# Fitting a nanobody to a SAM domain

A protein surface that mixes hydrophobic, charged and loop residues poses an awkward chemical problem. Burying its nonpolar side chains releases water, but covering a charged group or backbone amide is costly unless the binder supplies a replacement partner. The site here, on a SAM domain-containing protein from Euteleostomi, has this mixed character, and the binder is a nanobody (VHH).

Target sequence: MQVSSCPAGSDRRDASRQSGRDPSSWTVEDVMQFVREADPQLGPHADLFRKHEIDGKALLLLRSDMMMKYMGLKLGPALKLSYHIDRLKQGKF

Starting nanobody: QVQLVESGGGLVQAGDSLRLSCAASGRLLLILAMGWFRQAPGKERERVASIKMYDGSTDYADSVKGRFTISRDNAKRTLYLQMNTLKPEDTAVYYCAAAHLFEYKYWGQGTQVTVSS

Structure prediction before any mutation:
Amino acid sequence: MQVSSCPAGSDRRDASRQSGRDPSSWTVEDVMQFVREADPQLGPHADLFRKHEIDGKALLLLRSDMMMKYMGLKLGPALKLSYHIDRLKQGKF
Amino acid sequence: QVQLVESGGGLVQAGDSLRLSCAASGRLLLILAMGWFRQAPGKERERVASIKMYDGSTDYADSVKGRFTISRDNAKRTLYLQMNTLKPEDTAVYYCAAAHLFEYKYWGQGTQVTVSS
């Protein structure tokens, strides 16, 4: 889809344009790239994110127990992914 | 991959305001933060202000809190720094920077800001 539709906030002309690159707007492909680049050891797991259609909003809701139970990840990779997702949310740079 | 071009610098008097702009081009995928840094003659480069892509939250150096405001326009792919109540101590080259994932890797060439008494 072209730039996602603007929220219905009538007071926000800048809101007519989504913030195109924030993690909540990421496509599944963007999420896969994040997984590959955040940690080389996690790259082999990127295809699971396509399989389970994990876009940016889903990524931000994902917990390690869900990754293990529904995506078949072992504990180590699930904890590492959870760490990187938490860093993404905290935005400490 | 990412190019950053600053503009808006110049010579002003103490107490004046100035607005810096940073035009971003290239692939901005995985840019998780952007910020303004400055370097005065003989000093180390320091962070002035930053904005996070996730929630839009901002952070400022103590020396500029209440005087400077960072903002962005996603449609124009432009980062701004509004600098009010400028002081001679704000004299520096100001750099726009972008963080690929968790590390500032992309830098502009800088724009000079000179504040005279």
């Amino acid at each position: 889809m072209q730039v996602s539709s603007c929220p219905a906030g009538s007071d926000r002309r800048d809101a007519s344009r989504q913030s195109g690159r924030d993690p909540s707007s990421w496509t599944v492909e963007d999420v896969m790239q994040f997984v590959r680049e955040a940690d080389p050891q996690l790259g082999p797991h990127a295809d699971l994110f396509r399989k389970h259609e994990i876009d940016g909003k889903a990524l931000l809701l994902l917990r390690s127990d869900m990754m293990m139970k529904y995506m078949g990840l072992k504990l180590g990779p699930a904890l590492k992914l959870s760490y990187h997702i938490d860093r993404l949310k905290q935005g400490k740079f | 991959q990412v190019q950053l071009v600053e503009s808006g610098g110049g010579l002003v008097q103490a107490g004046d305001s100035l607005r810096l702009s940073c035009a971003a081009s290239g692939r901005l995928l995985l840019i998780l933060a952007m910020g303004w840094f400055r370097q005065a003659p003989g000093k180390e480069r320091e962070r002035v202000a930053s904005i996070k892509m996730y929630d839009g939250s901002t952070d400022y150096a103590d020396s500029v809190k209440g005087r400077f405001t960072i903002s962005r326009d996603n449609a124009k792919r432009t980062l701004y720094l509004q600098m009010n109540t400028l002081k001679p101590e704000d004299t520096a080259v100001y750099y726009c920077a972008a963080a690929h994932l968790f590390e500032y890797k992309y830098w502009g060439q800088g724009t000079q800001v000179t504040v005279s008494s």

None of these binders has been made or assayed, so every structure and binding effect is a prediction. Numbering runs sequentially along each chain and follows no antibody scheme. Each mutant is built from, and compared with, the best design so far, called the template. Mutations are always in the binder.

At the start, the binder's CDR1 lies against target W26 and the helix bearing D30, Q33, F34 and E37. CDR2 reaches target P23 and G91, while CDR3 spans target F34, E37, R87, L88 and F93.

## L32W

Grafting L32W onto the template is predicted to loosen its grip on the target. In CDR1, L32 nestles among target W26, L88 and F93, whereas the tryptophan mutant cannot be placed reliably. An indole is hydrophobic too, but may be too bulky for this space. Leucine stays.

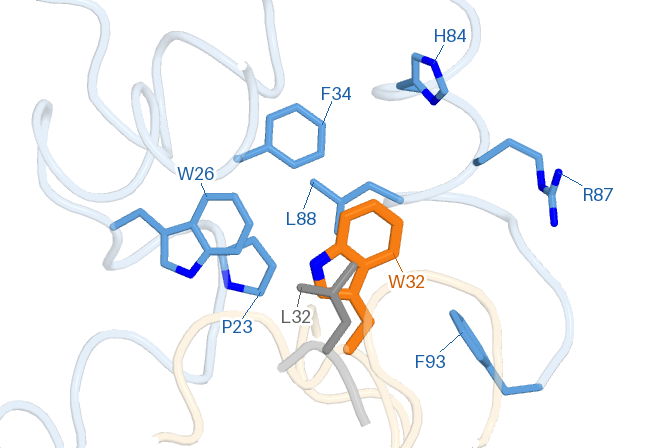
L32W near target W26, L88 and F93, with the old side chain in gray, the new one in orange and target residues in blue. Throughout, dashed lines are the polar contacts of just the one model drawn; the discussion ignores those that don't recur across predictions.

## Y54F

If Y54F is made, binding is likely to be comparable. In CDR2, Y54 touches target P23, L60 and K89, and phenylalanine keeps only P23. The hydroxyl and the lost contacts apparently contribute little. The template is unchanged.

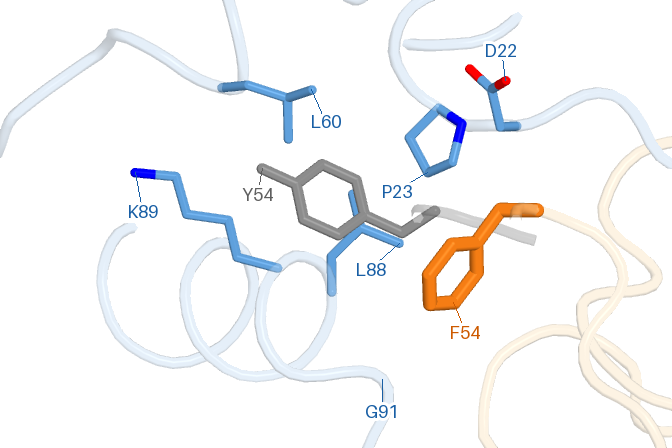
Y54F with target P23, L60 and K89.

## A33D

For A33D, the computed outcome is negative for binding. The methyl group of A33, in CDR1, rests on target F93, and the aspartate mutant has no dependable pose. A carboxylate pressed against a phenyl ring would probably shed water without gaining a partner. Alanine is kept.

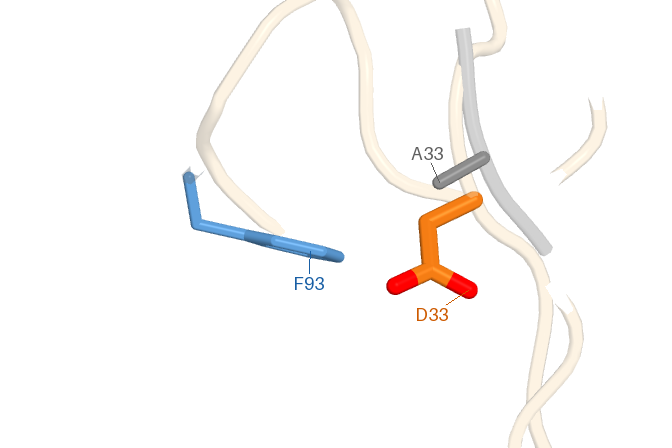
A33D beside target F93.

## L30F

Once L30F is made, the binder is expected to grip more tightly than the template does. The new CDR1 ring keeps leucine's contacts with target W26, Q33, F34 and E37 and adds D30, plausibly because a broad, flat side chain covers this helix face better.

Neighbors adjust too. Binder L28 gains a backbone hydrogen bond with target G20, Y54 reaches target D22, and L101 reaches target A38, while L29 leaves target Q33 and L32 leaves target W26. This mutant becomes the template.

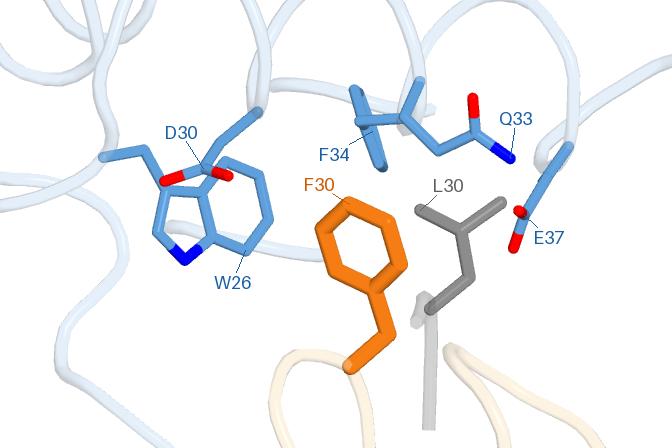
L30F with target W26, D30, Q33, F34 and E37.

## L28T

Grafting L28T onto the template leaves its predicted grip about the same. In CDR1, L28 touches target S19 and forms backbone hydrogen bonds with Q18 and G20, while threonine makes no lasting contact. Those interactions seem dispensable in this template, which is retained.

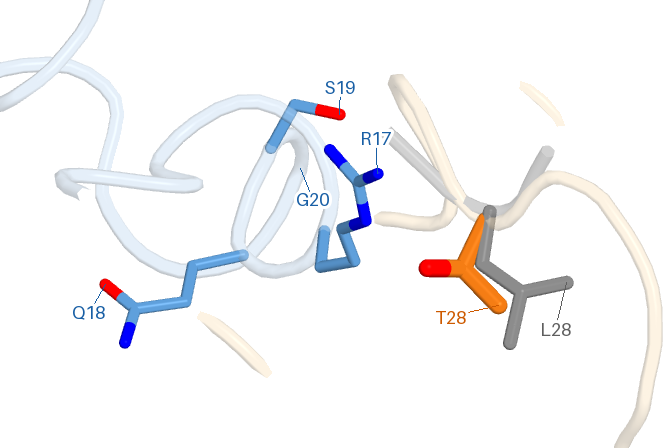
L28T alongside target R17, Q18, S19 and G20.

## A33W, K52W, Y54N and F102Q

If A33W, K52W, Y54N and F102Q are made together, binding is likely to be much poorer. In the template, A33 touches target F93, and K52 in CDR2 lies against G91 and F93, hydrogen bonding to the G91 backbone. Y54 meets target D22 and P23, and F102 in CDR3 sits among F34, R87, L88 and F93.

The mutant has no trustworthy pose. Crowding around target F93 and the loss of aromatic surface are both plausible causes, but no single mutation can be blamed. None is kept.

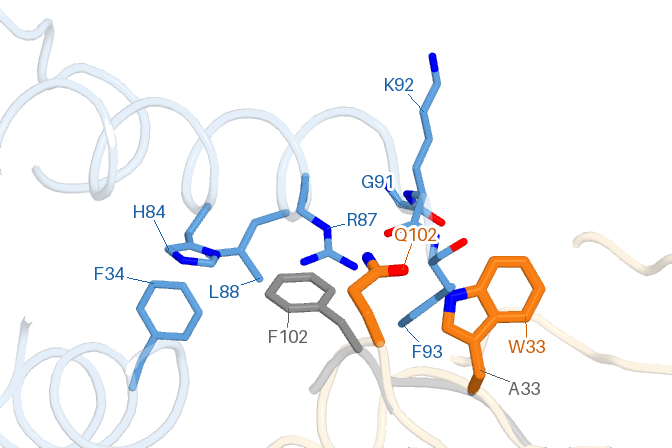
F102Q and A33W, laid onto the template's pose, with target F34, R87, L88 and F93.

## F102E

The computed effect of F102E is negative for binding. Glutamate gives up the ring's contacts with target F34, R87, L88 and F93 for a hydrogen bond to H84. Binder R47 and S50 now hydrogen bond to the target's F93 backbone and Y104 touches that residue, but the contacts that L28, Y54 and L101 gained with L30F disappear. New polar bonds apparently cannot repay the loss of hydrophobic burial. Phenylalanine stays.

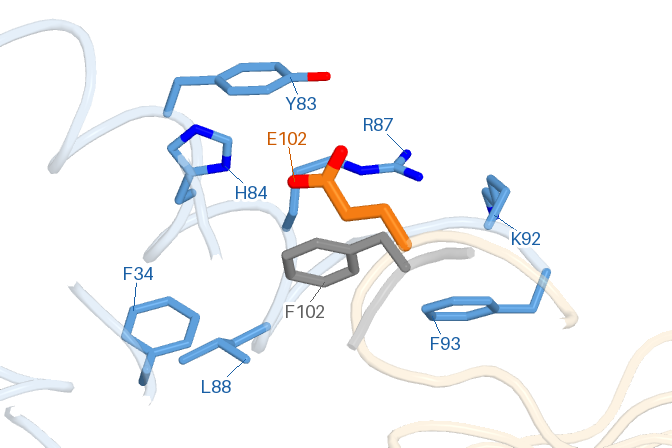
F102E among target F34, H84, R87, L88 and F93.

## Y54R

Once Y54R is made, the modelled binder grips more tightly than the template. Arginine keeps tyrosine's contact with target P23 but loses D22, so no salt bridge to that aspartate accounts for the gain. Binder M53 now touches target R21, although framework R72 also comes close to this like charge. Binder L28 loses its bond to target G20, and L101 leaves target A38. The contacts do not clearly explain the result, but R54 is carried forward.

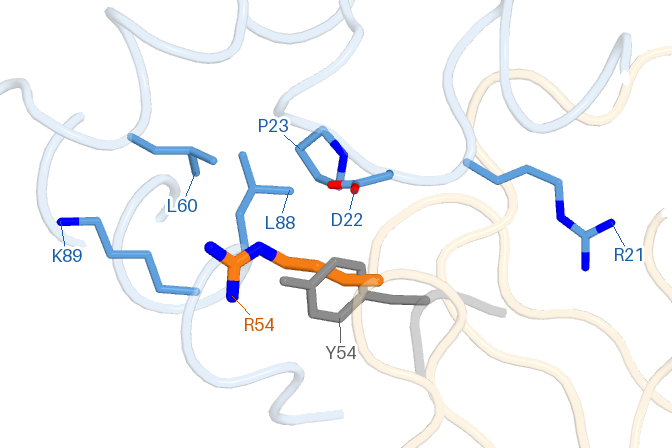
Y54R near target R21, D22 and P23.

## L29E, L32N, M53L and A99T

Grafting L29E, L32N, M53L and A99T onto the template is predicted to loosen its grip greatly. Beforehand, L29 touches target D30, M53 touches R21, and both L32 and the CDR3 residue A99 touch F93. Afterward, no reliable pose emerges. Glutamate could repel target D30, and the polar replacements may suit F93 badly, but these effects cannot be separated. The template stands.

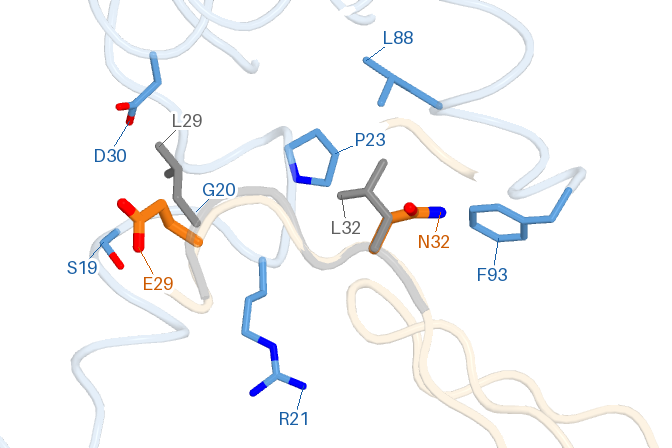
L29E and L32N, laid onto the template's pose, with target R21, D30 and F93.

## L28Y, L29H and R54W

If L28Y, L29H and R54W are made together, binding is likely to be better. Y28 lies against target R21, as leucine did, and aromatic rings generally stack well with arginine. H29 turns a simple contact with target D30 into a hydrogen bond. W54 keeps target P23 and extends to D22 and L88. Any of these could contribute, and all three enter the template.

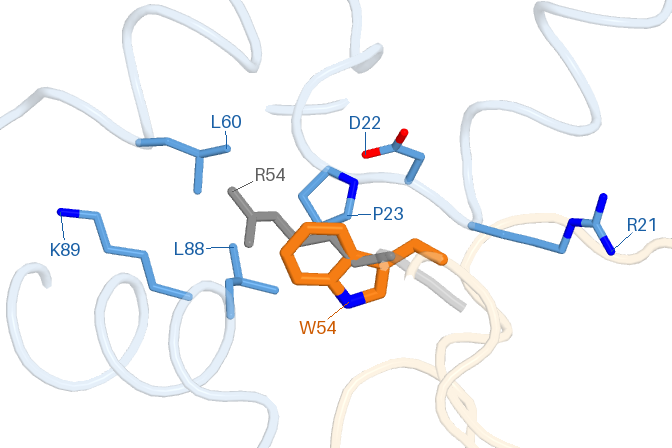
R54W with target R21, D22, P23 and L88.

## Y28T

For Y28T, the computed outcome is strongly negative for binding. Tyrosine rests against target R21, which threonine only grazes. Threonine was tolerated here earlier, when it replaced a leucine lying by target S19. The position seems to matter more now that it faces R21, a reminder that a substitution's effect depends on its background. Y28 is retained.

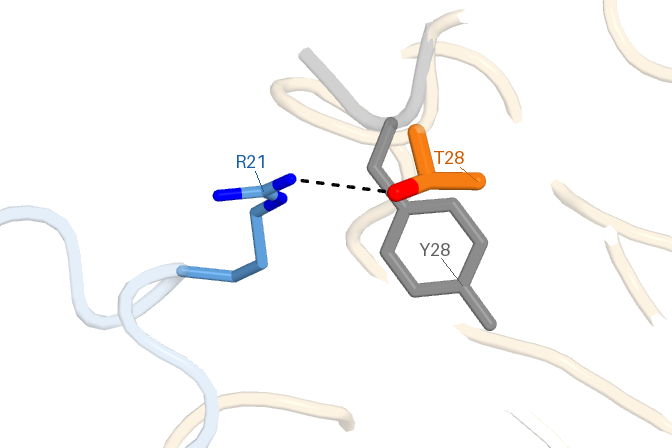
Y28T near target R21, with the template laid onto the mutant's pose.

## Y104W

Once Y104W is made, the binder is expected to hold the target more loosely. Both rings touch target F93 from CDR3, and the mutant even adds a contact between binder A99 and F93. The contacts leave this loss unexplained, and tyrosine stays.

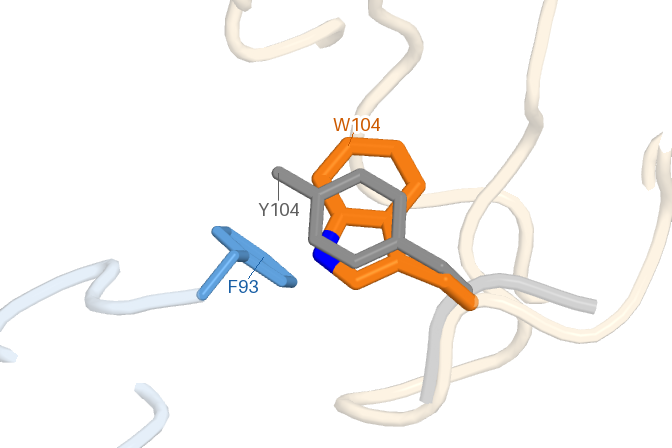
Y104W beside target F93.

## Y28D, L32H, S50V and Y104F

Grafting Y28D, L32H, S50V and Y104F onto the template sharply loosens its predicted grip. D28 leaves target R21 and only brushes S19 and G20. H32 keeps target F93 but trades R21 for W26 and L88. In CDR2, V50 loses serine's faint contact with F93, and F104 merely skims that ring. Binder F102 also leaves target F93, though A99 gains it.

Poorer coverage of target R21 and F93 may be responsible, but the mutations' shares are unknown. All are discarded.

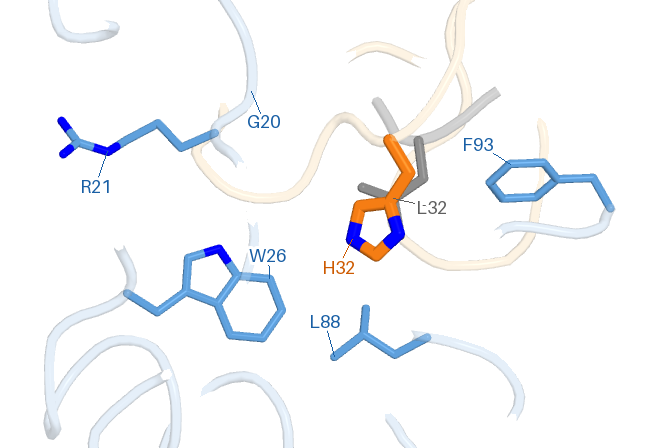
L32H with target R21, W26, L88 and F93.

## L32T

If L32T is made, binding is likely to be much poorer. Leucine bridges target R21 and F93, while the shorter, more polar threonine reaches only F93. Together with L32W, this suggests a space that needs a nonpolar side chain of about leucine's size and shape. L32 remains.

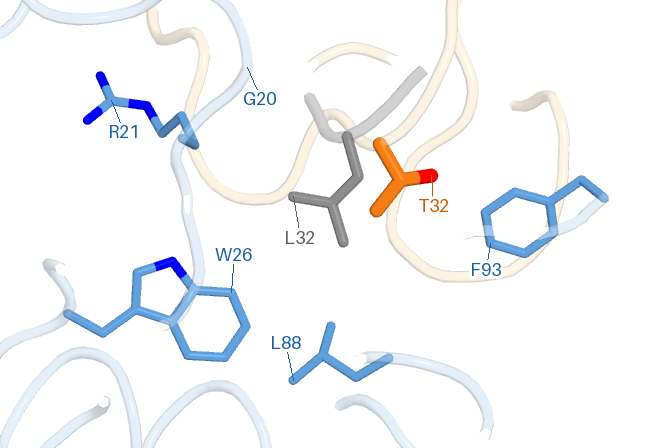
L32T near target R21 and F93.

## Y28S, I31V, S50I and F102W

Computed against the template, the combination of Y28S, I31V, S50I and F102W is negative for binding. S28 loses target R21 and scarcely reaches S19. In CDR1, V31 exchanges a glancing contact with R21 for a backbone hydrogen bond to G20. I50, like serine, only skims target F93. W102 keeps target R87, L88 and F93 but loses F34, and binder F30 loses target D30.

Removing the ring at 28 is a reasonable suspect given Y28T, though it is not isolated here. The template is unchanged.

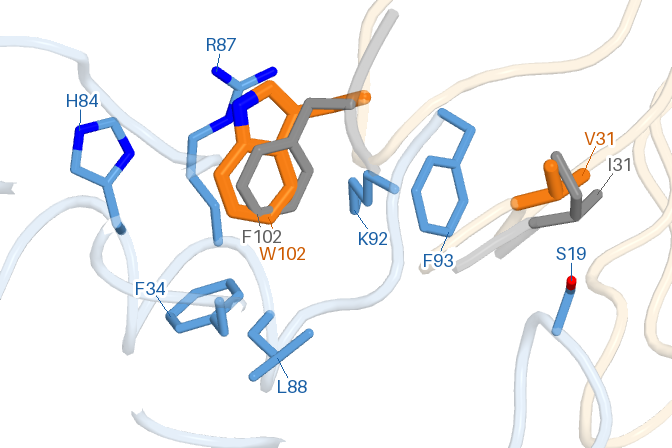
F102W and I31V with target S19, F34, R87, L88 and F93.

## H29L, H100K, L101F and F102L

Once H29L, H100K, L101F and F102L are made, the binder is predicted to grip more tightly than the template. L29 gives up the hydrogen bond to target D30 and rests on S19. In CDR3, K100 replaces histidine's hydrogen bond to target E37 with a salt bridge. F101 keeps target F34 and E37 and adds W26 and Q33. L102 retains phenylalanine's partners, adds target H84 and makes a backbone hydrogen bond to R87.

Elsewhere, binder K105 also pairs with target E37, L32 regains W26, and A99 touches F93. Binder F30 leaves target F34. Better charge pairing and a closer hydrophobic fit are plausible reasons for the gain, which belongs to the set as a whole. All four mutations are kept.

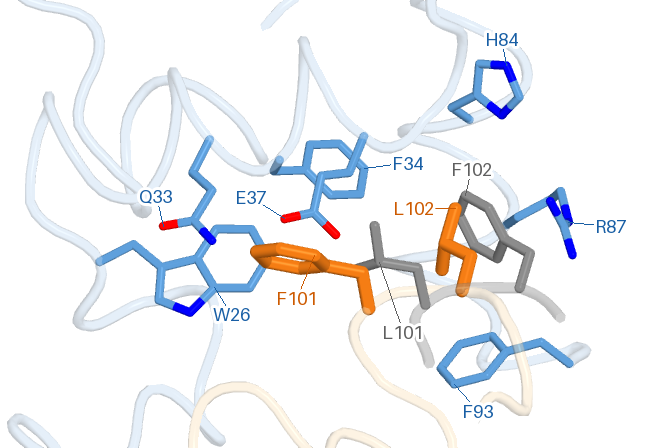
F102L and L101F with target W26, Q33, F34, E37, H84, R87 and F93.

## The resulting design

That last mutant is the best overall, with a confidently modelled interface and far better predicted binding than the starting nanobody. It carries L28Y, L30F, Y54W, H100K, L101F and F102L, while position 29 has returned to leucine.

Final sequence: QVQLVESGGGLVQAGDSLRLSCAASGRYLFILAMGWFRQAPGKERERVASIKMWDGSTDYADSVKGRFTISRDNAKRTLYLQMNTLKPEDTAVYYCAAAKFLEYKYWGQGTQVTVSS

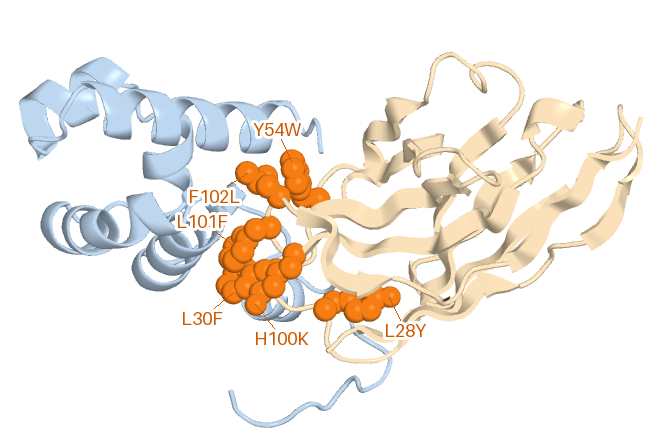
The final complex, with the target in pale blue, the binder in pale orange and side chains that differ from the start as orange spheres.

## What this target wants

The predictions favor nonpolar coverage of target W26, F34, L88 and F93. On the binder, that means phenylalanine at 30, leucine at 32, a small side chain at 33 and hydrophobic residues at 101 and 102. The phenylalanine and leucine at these last two positions are supported only as part of a set, as is the lysine at 100 that joins K105 in pairing with target E37.

Around target R21, D22 and P23, the models favor a large side chain at binder position 54, either arginine or, in combination, tryptophan. They also favor keeping tyrosine at 28 once it faces R21, although that contact is not evident in the final model.

The changes to avoid, on these predictions, are acidic residues at 33 or 102, tryptophan or threonine at 32, tryptophan at 104, and a small polar replacement for Y28. Charge appears most useful where it has an opposite charge to meet, with the hydrophobic center left to side chains that fit it closely.